Interface mutations in a minibinder against a DUF2000 domain-containing protein

The target is a DUF2000 domain-containing protein.

Target sequence: MKRIAIILDKNLEIGAASNVAALLMGQASLKDPNLYSEVPVLDKNNVQHAGIKFSTVILKAGENQLLNLIKSISEDTPNLNSVVFSQTGQFLNNAFDEYSLEISSKETEETKIVGVIVWGEDELVRMATKKYSVLK

Starting binder sequence: NKPPWLMTEAEQEAIRNEYKQEALSAARRSLKRLIKKEGSPEAPKVQAFKAKLTSLAAAVGDPVLLARMKQVLAQ

Predicted complex (target, then binder):
């Protein structure tokens, strides 16, 4: 059984935090389309509802905790998937080419990461994220 | 600390220019580290990095930035 965890910088305002979570979930679903139902979930009026198949939790962490999480995934749990989002993307709105160049020229530690999505096997995700608090 | 969605067009352009300068500086640092790690400026990973950044800089559509990036990547 899979699990999805989105960990956001604790200092983001609710609007910014919501935006970062949406961008991360969008990118994760492109990388792993099986997070969502292949068949649309429709109500009686044919309105489509989100077909998410797995538990999704929103957590908060400090900047250093986010960097440590990314390192831990790459070093200790390579079977987990992750995507990150940085402050660069928040400030380079409508400037994708500049954003892409900036991110591609840097090491991960040189970016100001404000959000991480992690997904994969339920127990591995729980273990990797057990120390973070729920975003309220 | 004005949030991005409240910035004027001029302020947004200033931010983009700051990030262009940072991209050049970061590319210089990353290239030096990668050459050292790979042992040669001719290593396949070094050449791929140069090609990737040249392509991304071209896509920005700023000829001055592209020229400066090519200089940085020439070492």

All structures and binding outcomes described here are computed predictions rather than measurements.

The binder with A26L and M69W is predicted to fall far short of the parent sequence, meaning the best design so far, here the starting binder. In the parent, A26 in helix 1 lies against target S105 and K106, and M69 in helix 3 against target L101. The variant has no reliable docked structure. Both replacements are larger and may crowd the interface, and neither is kept.

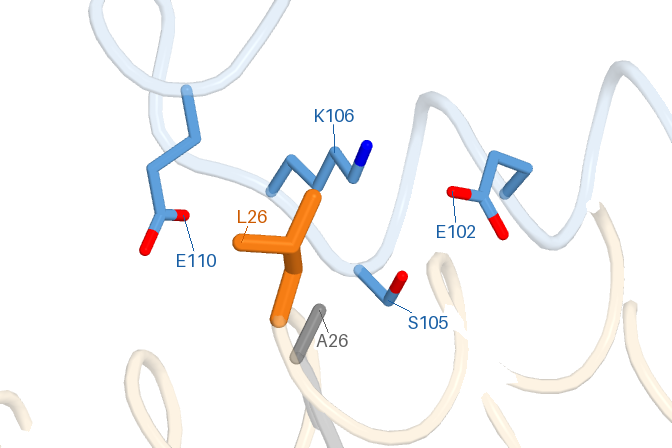
Binder mutation A26L is overlaid on the parent's pose near target S105 and K106, with the old side chain gray, the new one orange and target residues blue. Dashes in these pictures mark polar contacts in a single prediction; the description keeps to bonds found in a majority of the models.

Our model suggests that A26F with L56K hinders recognition of the target, so the parent sequence stands. No binding mode is well defined. Phenylalanine again adds bulk beside target S105 and K106, while lysine puts a charge where L56, in helix 2, meets target S100 and the nonpolar L101. Either could account for the decline.

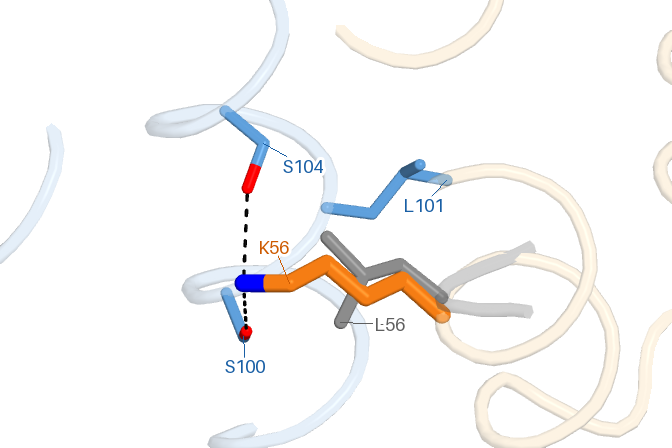
Binder mutation L56K is shown with target S100, L101 and S104.

Engineered into the parent sequence, E22K and K52I are predicted to loosen binding and are discarded. Binder E22, in helix 1, forms a salt bridge with target K106 but also sits near the like charge of target E102. Lysine may simply exchange one repulsion for another, although the variant's placement is too uncertain to tell. Binder K52, in helix 2, only grazes target S104.

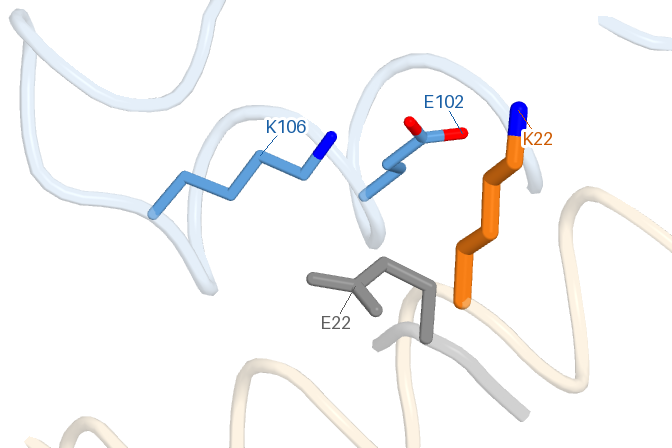
Binder mutation E22K is shown with target E102 and K106.

The model indicates that L56A with V60I weakens the interface, and the pair is dropped. Both helix 2 residues border target L101, with V60 also meeting target D97 and E98. The variant does not dock convincingly. Alanine probably gives up nonpolar contact that the slightly larger isoleucine cannot replace.

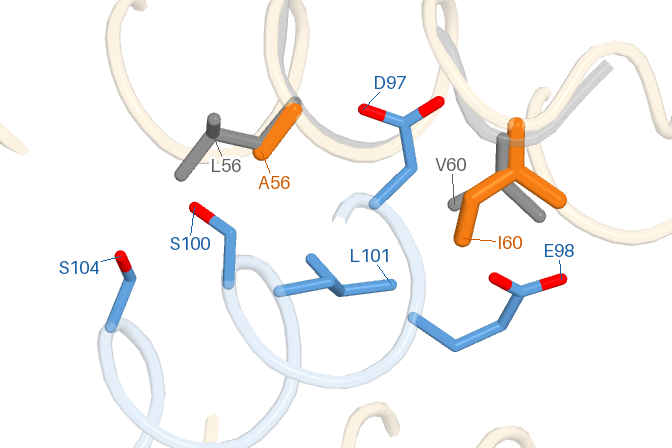
Binder mutations V60I and L56A are shown with target D97, E98, S100, L101 and S104.

Against the parent sequence, E22N with A59R is predicted to yield a better binder, which becomes the new parent. N22 gives up the salt bridge to target K106 but rests against target E102 without a like charge. In helix 2, R59 forms a salt bridge with target D97, which alanine hardly reached. Elsewhere, binder P4 and R16 gain hydrogen bonds to target N93 and N94, respectively, while Y19 loses contact with target F91, L92 and E102. Both mutations plausibly suit this acidic surface.

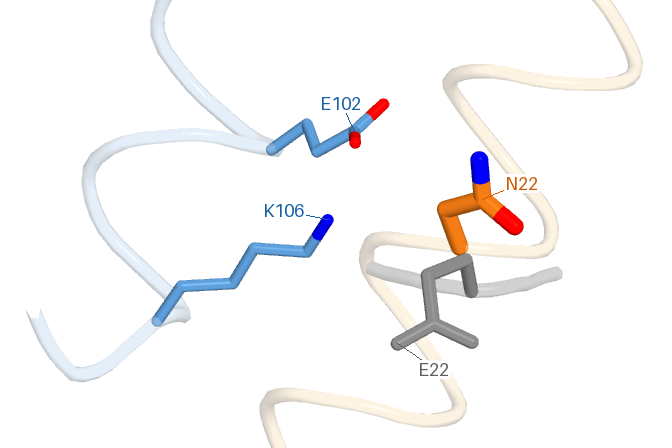
Binder mutation E22N is shown with target E102 and K106.

The Y19L and S30N variant's predicted binding outperforms that of the parent sequence, and both helix 1 mutations are carried forward. Y19 hydrogen bonds to the backbone of target T88, whereas the smaller leucine forgoes that bond and settles against target L92 and E98. N30 keeps serine's hydrogen bond to the target S105 backbone, and its longer amide also bonds to target E110. Binder Q12 and R16 now bond to target N93 and F49 meets target S105, though the previous trial's new hydrogen bonds and a salt bridge from binder R33 to target E107 are lost. The gain may draw on several of these shifts.

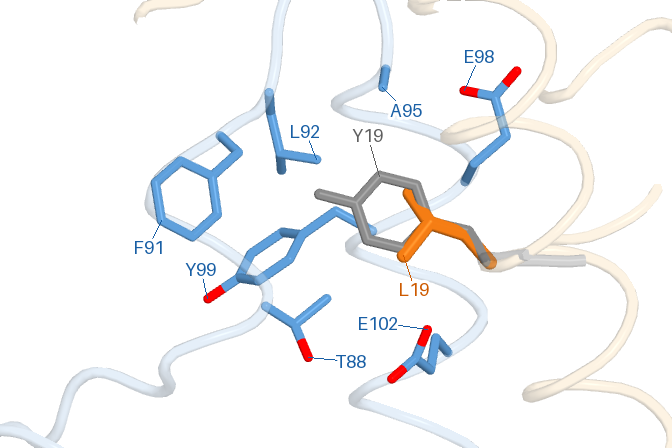
Binder mutation Y19L is shown with target T88, L92, E98 and their neighbors.

The binder with M7L and L53E is predicted to underperform the parent sequence by a wide margin and is set aside. Position 7, in a binder loop, just brushes target F91 with either side chain. L53, in helix 2, covers target L101, S104 and S105. Glutamate hydrogen bonds to both serines but leaves L101, and binder F49 loses target S105. The new bonds probably do not repay the lost nonpolar packing and the cost of shielding a charge from water.

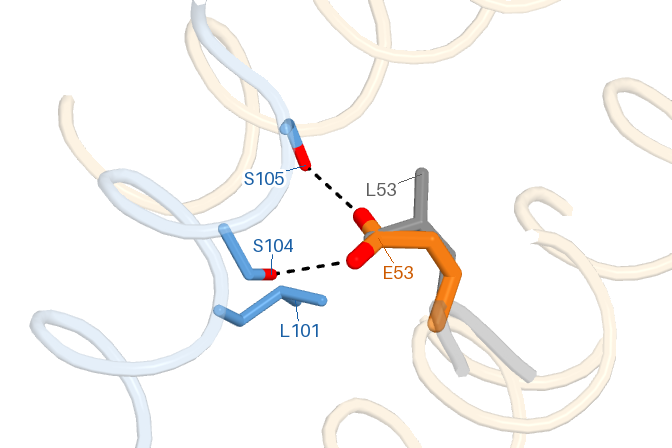
Binder mutation L53E is shown with target L101, S104 and S105.

Our model suggests that R16L, R29K and N30Q together severely hinder recognition, and none is retained. In helix 1 of the parent sequence, R16 bonds to the target N93 backbone, R29 pairs with target E110, and N30 links target S105 and E110. No dependable complex emerges for the variant. Leucine cannot supply arginine's hydrogen bond, and the other mutations alter the reach of polar groups, so any of them may contribute.

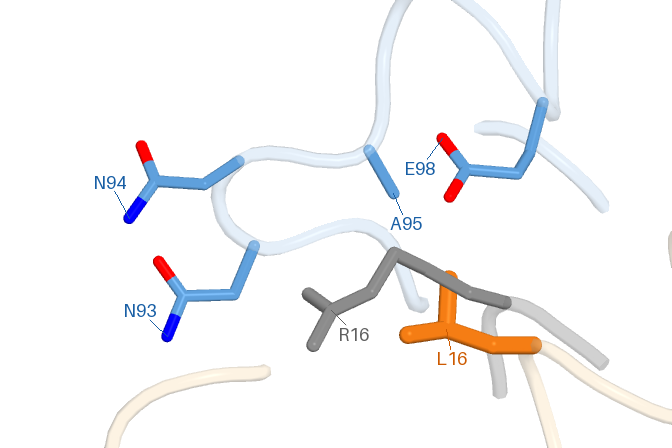
Binder mutation R16L is shown with target N93, N94, A95 and E98.

Introduced into the parent sequence, A23L and L53Y are predicted to loosen binding sharply and are not adopted. Binder A23, in helix 1, fits against target L101 and E102, and L53 also meets target L101. The variant's orientation is unresolved, but enlarging both side chains may leave too little room for the target helix.

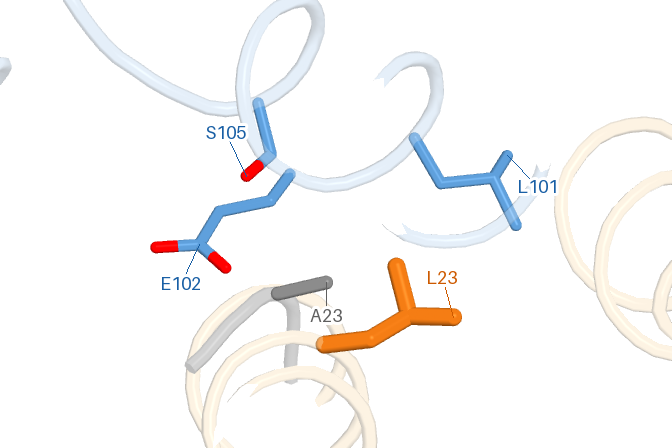
Binder mutation A23L is shown with target L101, E102 and S105.

The model indicates that L19Y with R59Y weakens the interface, leaving the parent sequence in place. Y19 recovers its bond to the target T88 backbone and contacts target A95, E98 and Y99, but not L92. Y59 rests on target D97 without arginine's salt bridge, and binder Q12 loses its bond to target N93. These losses appear to outweigh the wider contact of Y19.

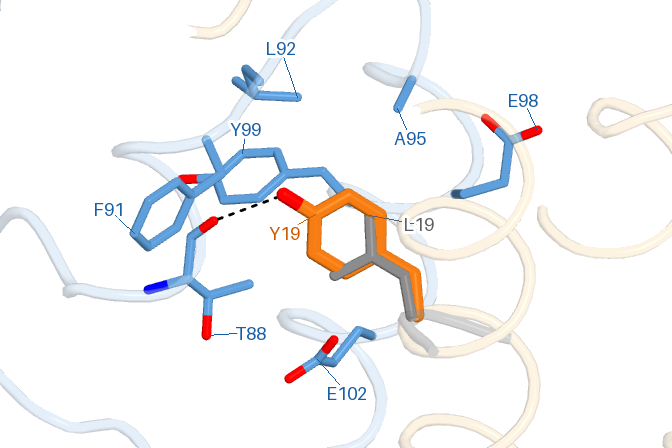
Binder mutation L19Y is shown with target T88, L92, A95, E98, Y99 and their neighbors.

Against the parent sequence, L19N with L53V is predicted to give a much poorer binder, and both are abandoned. The variant has no trustworthy pose. Asparagine places a polar group where L19 meets target L92 and E98, and the shorter valine may fail to span target L101, S104 and S105 as L53 does.

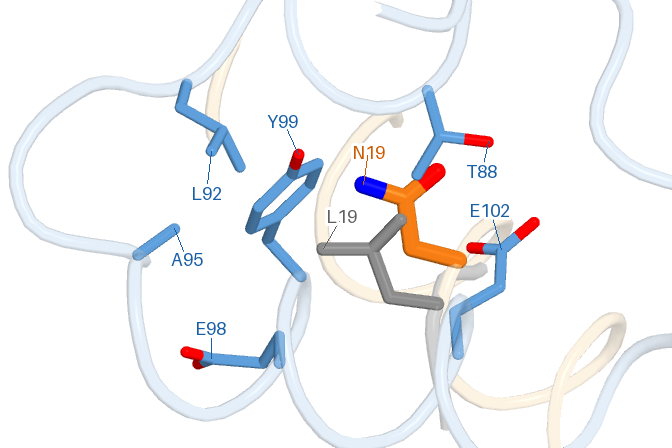
Binder mutation L19N is shown with target L92, E98 and their neighbors.

The R33K and S55E variant's predicted binding surpasses that of the parent sequence, which it replaces. In helix 1, R33 forms a salt bridge with target E110, whereas K33 only skims target E107. Position 55, in helix 2, makes no lasting target contact before or after. The contacts do not explain the improvement.

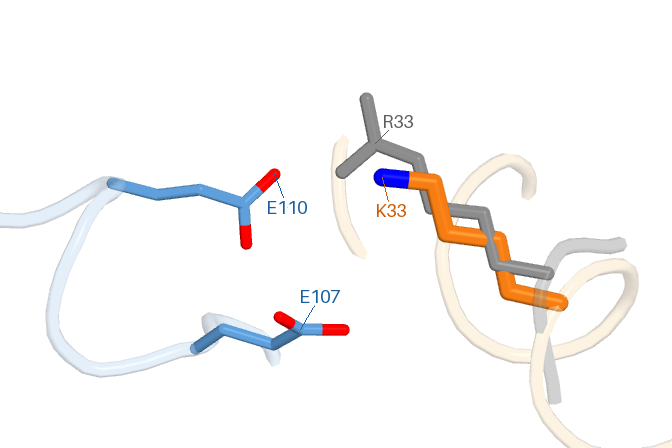
Binder mutation R33K is shown with target E107 and E110.

The binder with Q12D, N22S and A26S is predicted to outbind the parent sequence, and all three helix 1 mutations are adopted. D12 keeps glutamine's hydrogen bond to target N93, and S26 stays against target S105 and K106, as alanine does. N22 hydrogen bonds to target E102, while S22 bonds to both E102 and K106. Its small, neutral hydroxyl can donate and accept, which may suit these opposite charges, though its effect is not isolated. Binder R16 also regains the target N94 backbone, and L19 meets target E102.

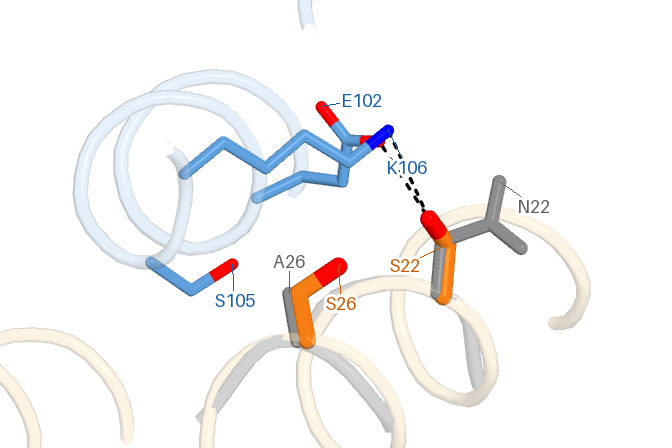
Binder mutations N22S and A26S are shown with target E102, S105 and K106.

Our model suggests that D12Y, K33H and L53Y greatly hinder recognition, so the parent sequence is unchanged. The variant cannot be placed with confidence. Y12 replaces a compact bonding partner of target N93, and H33 alters a marginal contact with target E107. Y53 again puts a ring beside target L101, a plausible but unproven common cause of this decline and the earlier one with A23L.

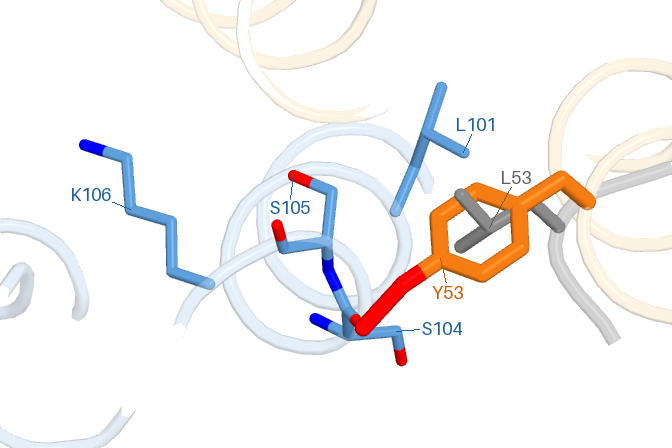
Binder mutation L53Y is shown with target L101, S104, S105 and K106.

Built into the parent sequence, R16H and V60I are predicted to loosen binding greatly and are left out. R16 bonds to the backbone of target N93 and N94 while lying along target A95 and E98. The shorter histidine keeps A95 and hydrogen bonds to E98, but misses the loop backbone. I60 adds target L101 to valine's contacts with target D97 and E98. The lost backbone bonds are the likelier cause, although V60I also appears in an earlier weaker variant.

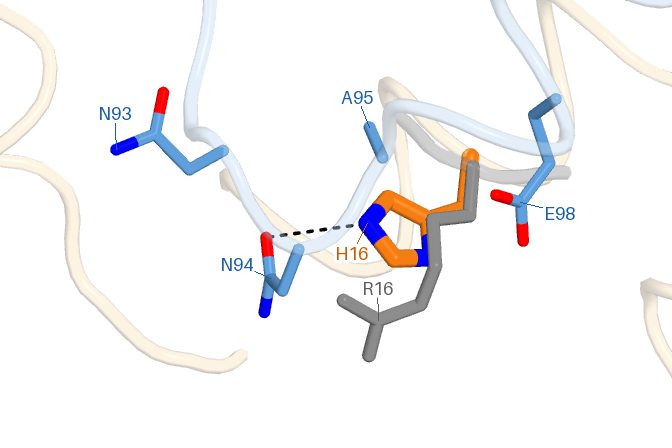
Binder mutation R16H is shown with target N93, N94, A95 and E98.

The model indicates that K33R, V64A and A74S leave the interface about as strong as before, and the parent sequence is kept. R33 restores the salt bridge to target E110, while positions 64 and 74, in helix 3, have no persistent target contact with either side chain. That bridge seems to add little, perhaps because binder R29 and N30 already engage E110.

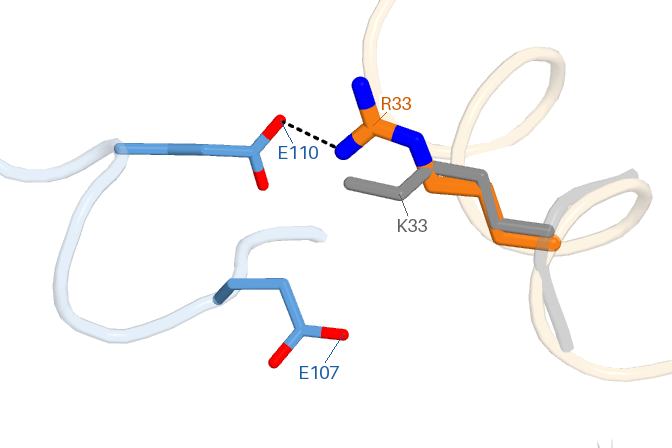
Binder mutation K33R is shown with target E107 and E110.

Against the parent sequence, N30Y with K52Q is predicted to produce a far poorer binder, which is not pursued. Y30 leans on target E107 instead of hydrogen bonding to the target S105 backbone and E110, and binder F49 loses target S105. Position 52 remains in faint contact with target S104, so the changes around position 30 are the more probable explanation.

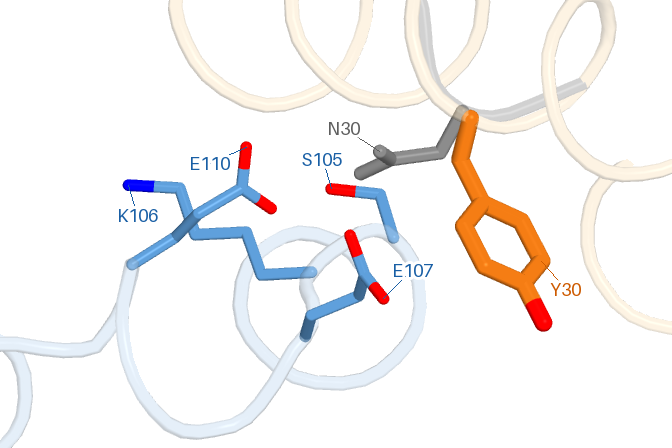
Binder mutation N30Y is shown with target S105, K106, E107 and E110.

The A23R, N30G and A57V variant's predicted binding falls well below that of the parent sequence, which is retained. No credible bound structure is obtained. Arginine and valine add bulk where A23 and A57, in helices 1 and 2, approach target L101. Glycine removes the side chain that bonds to target S105 and E110 and may also destabilize helix 1.

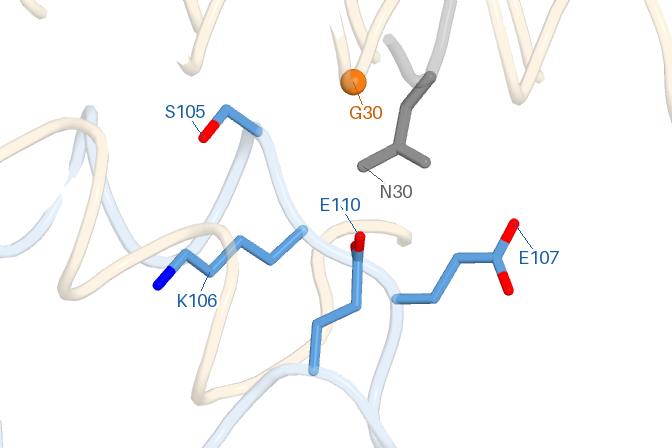
Binder mutation N30G is overlaid on the parent's pose near target S105, K106, E107 and E110.

The binder with A27P and L65A is predicted to underperform the parent sequence heavily, and neither mutation is kept. Its docking is again uncertain. Binder A27 has little contact with target S105, but proline is likely to distort helix 1. In helix 3, alanine removes most of the side chain with which L65 meets target L101.

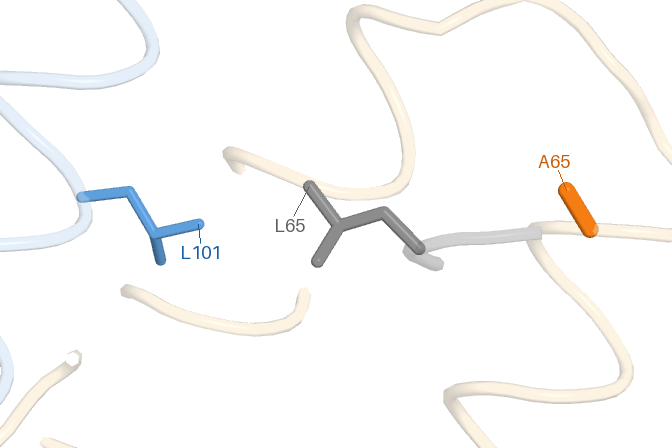
Binder mutation L65A is overlaid on the parent's pose near target L101.

The best design overall carries Q12D, Y19L, E22S, A26S, S30N, R33K, S55E and A59R. It is predicted to bind far better than the starting binder, and its interface is modelled with confidence.

Final binder sequence: NKPPWLMTEAEDEAIRNELKQSALSSARRNLKKLIKKEGSPEAPKVQAFKAKLTELAARVGDPVLLARMKQVLAQ

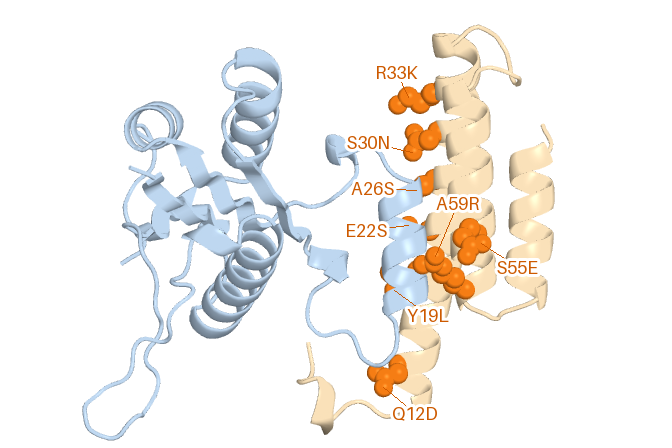
The whole final complex is shown with the target pale blue, the binder pale orange and the side chains that differ from the start as orange spheres.

Because every trial combines mutations, preferences at single positions are inferences. The predictions favor a close nonpolar fit around target L101, supplied by binder A23, L53, L56, A57, V60, L65 and M69, with leucine at 19 beside target E98 and E102. Around this patch, they favor arginine at 16 to reach the backbone of target N93 and N94, aspartate at 12 for target N93, and serine at 22 between target E102 and K106. Binder position 26 appears to need a small side chain, while R29 and N30 hold target E110 and N30 also secures the target S105 backbone. Salt bridges from positions 33 and 59 seem less essential, as neither features in the final interface. The predictions disfavor bulk at 23, 26 and 30, charged or aromatic residues at 53, shortening the leucines around target L101, replacing R16, and proline within helix 1.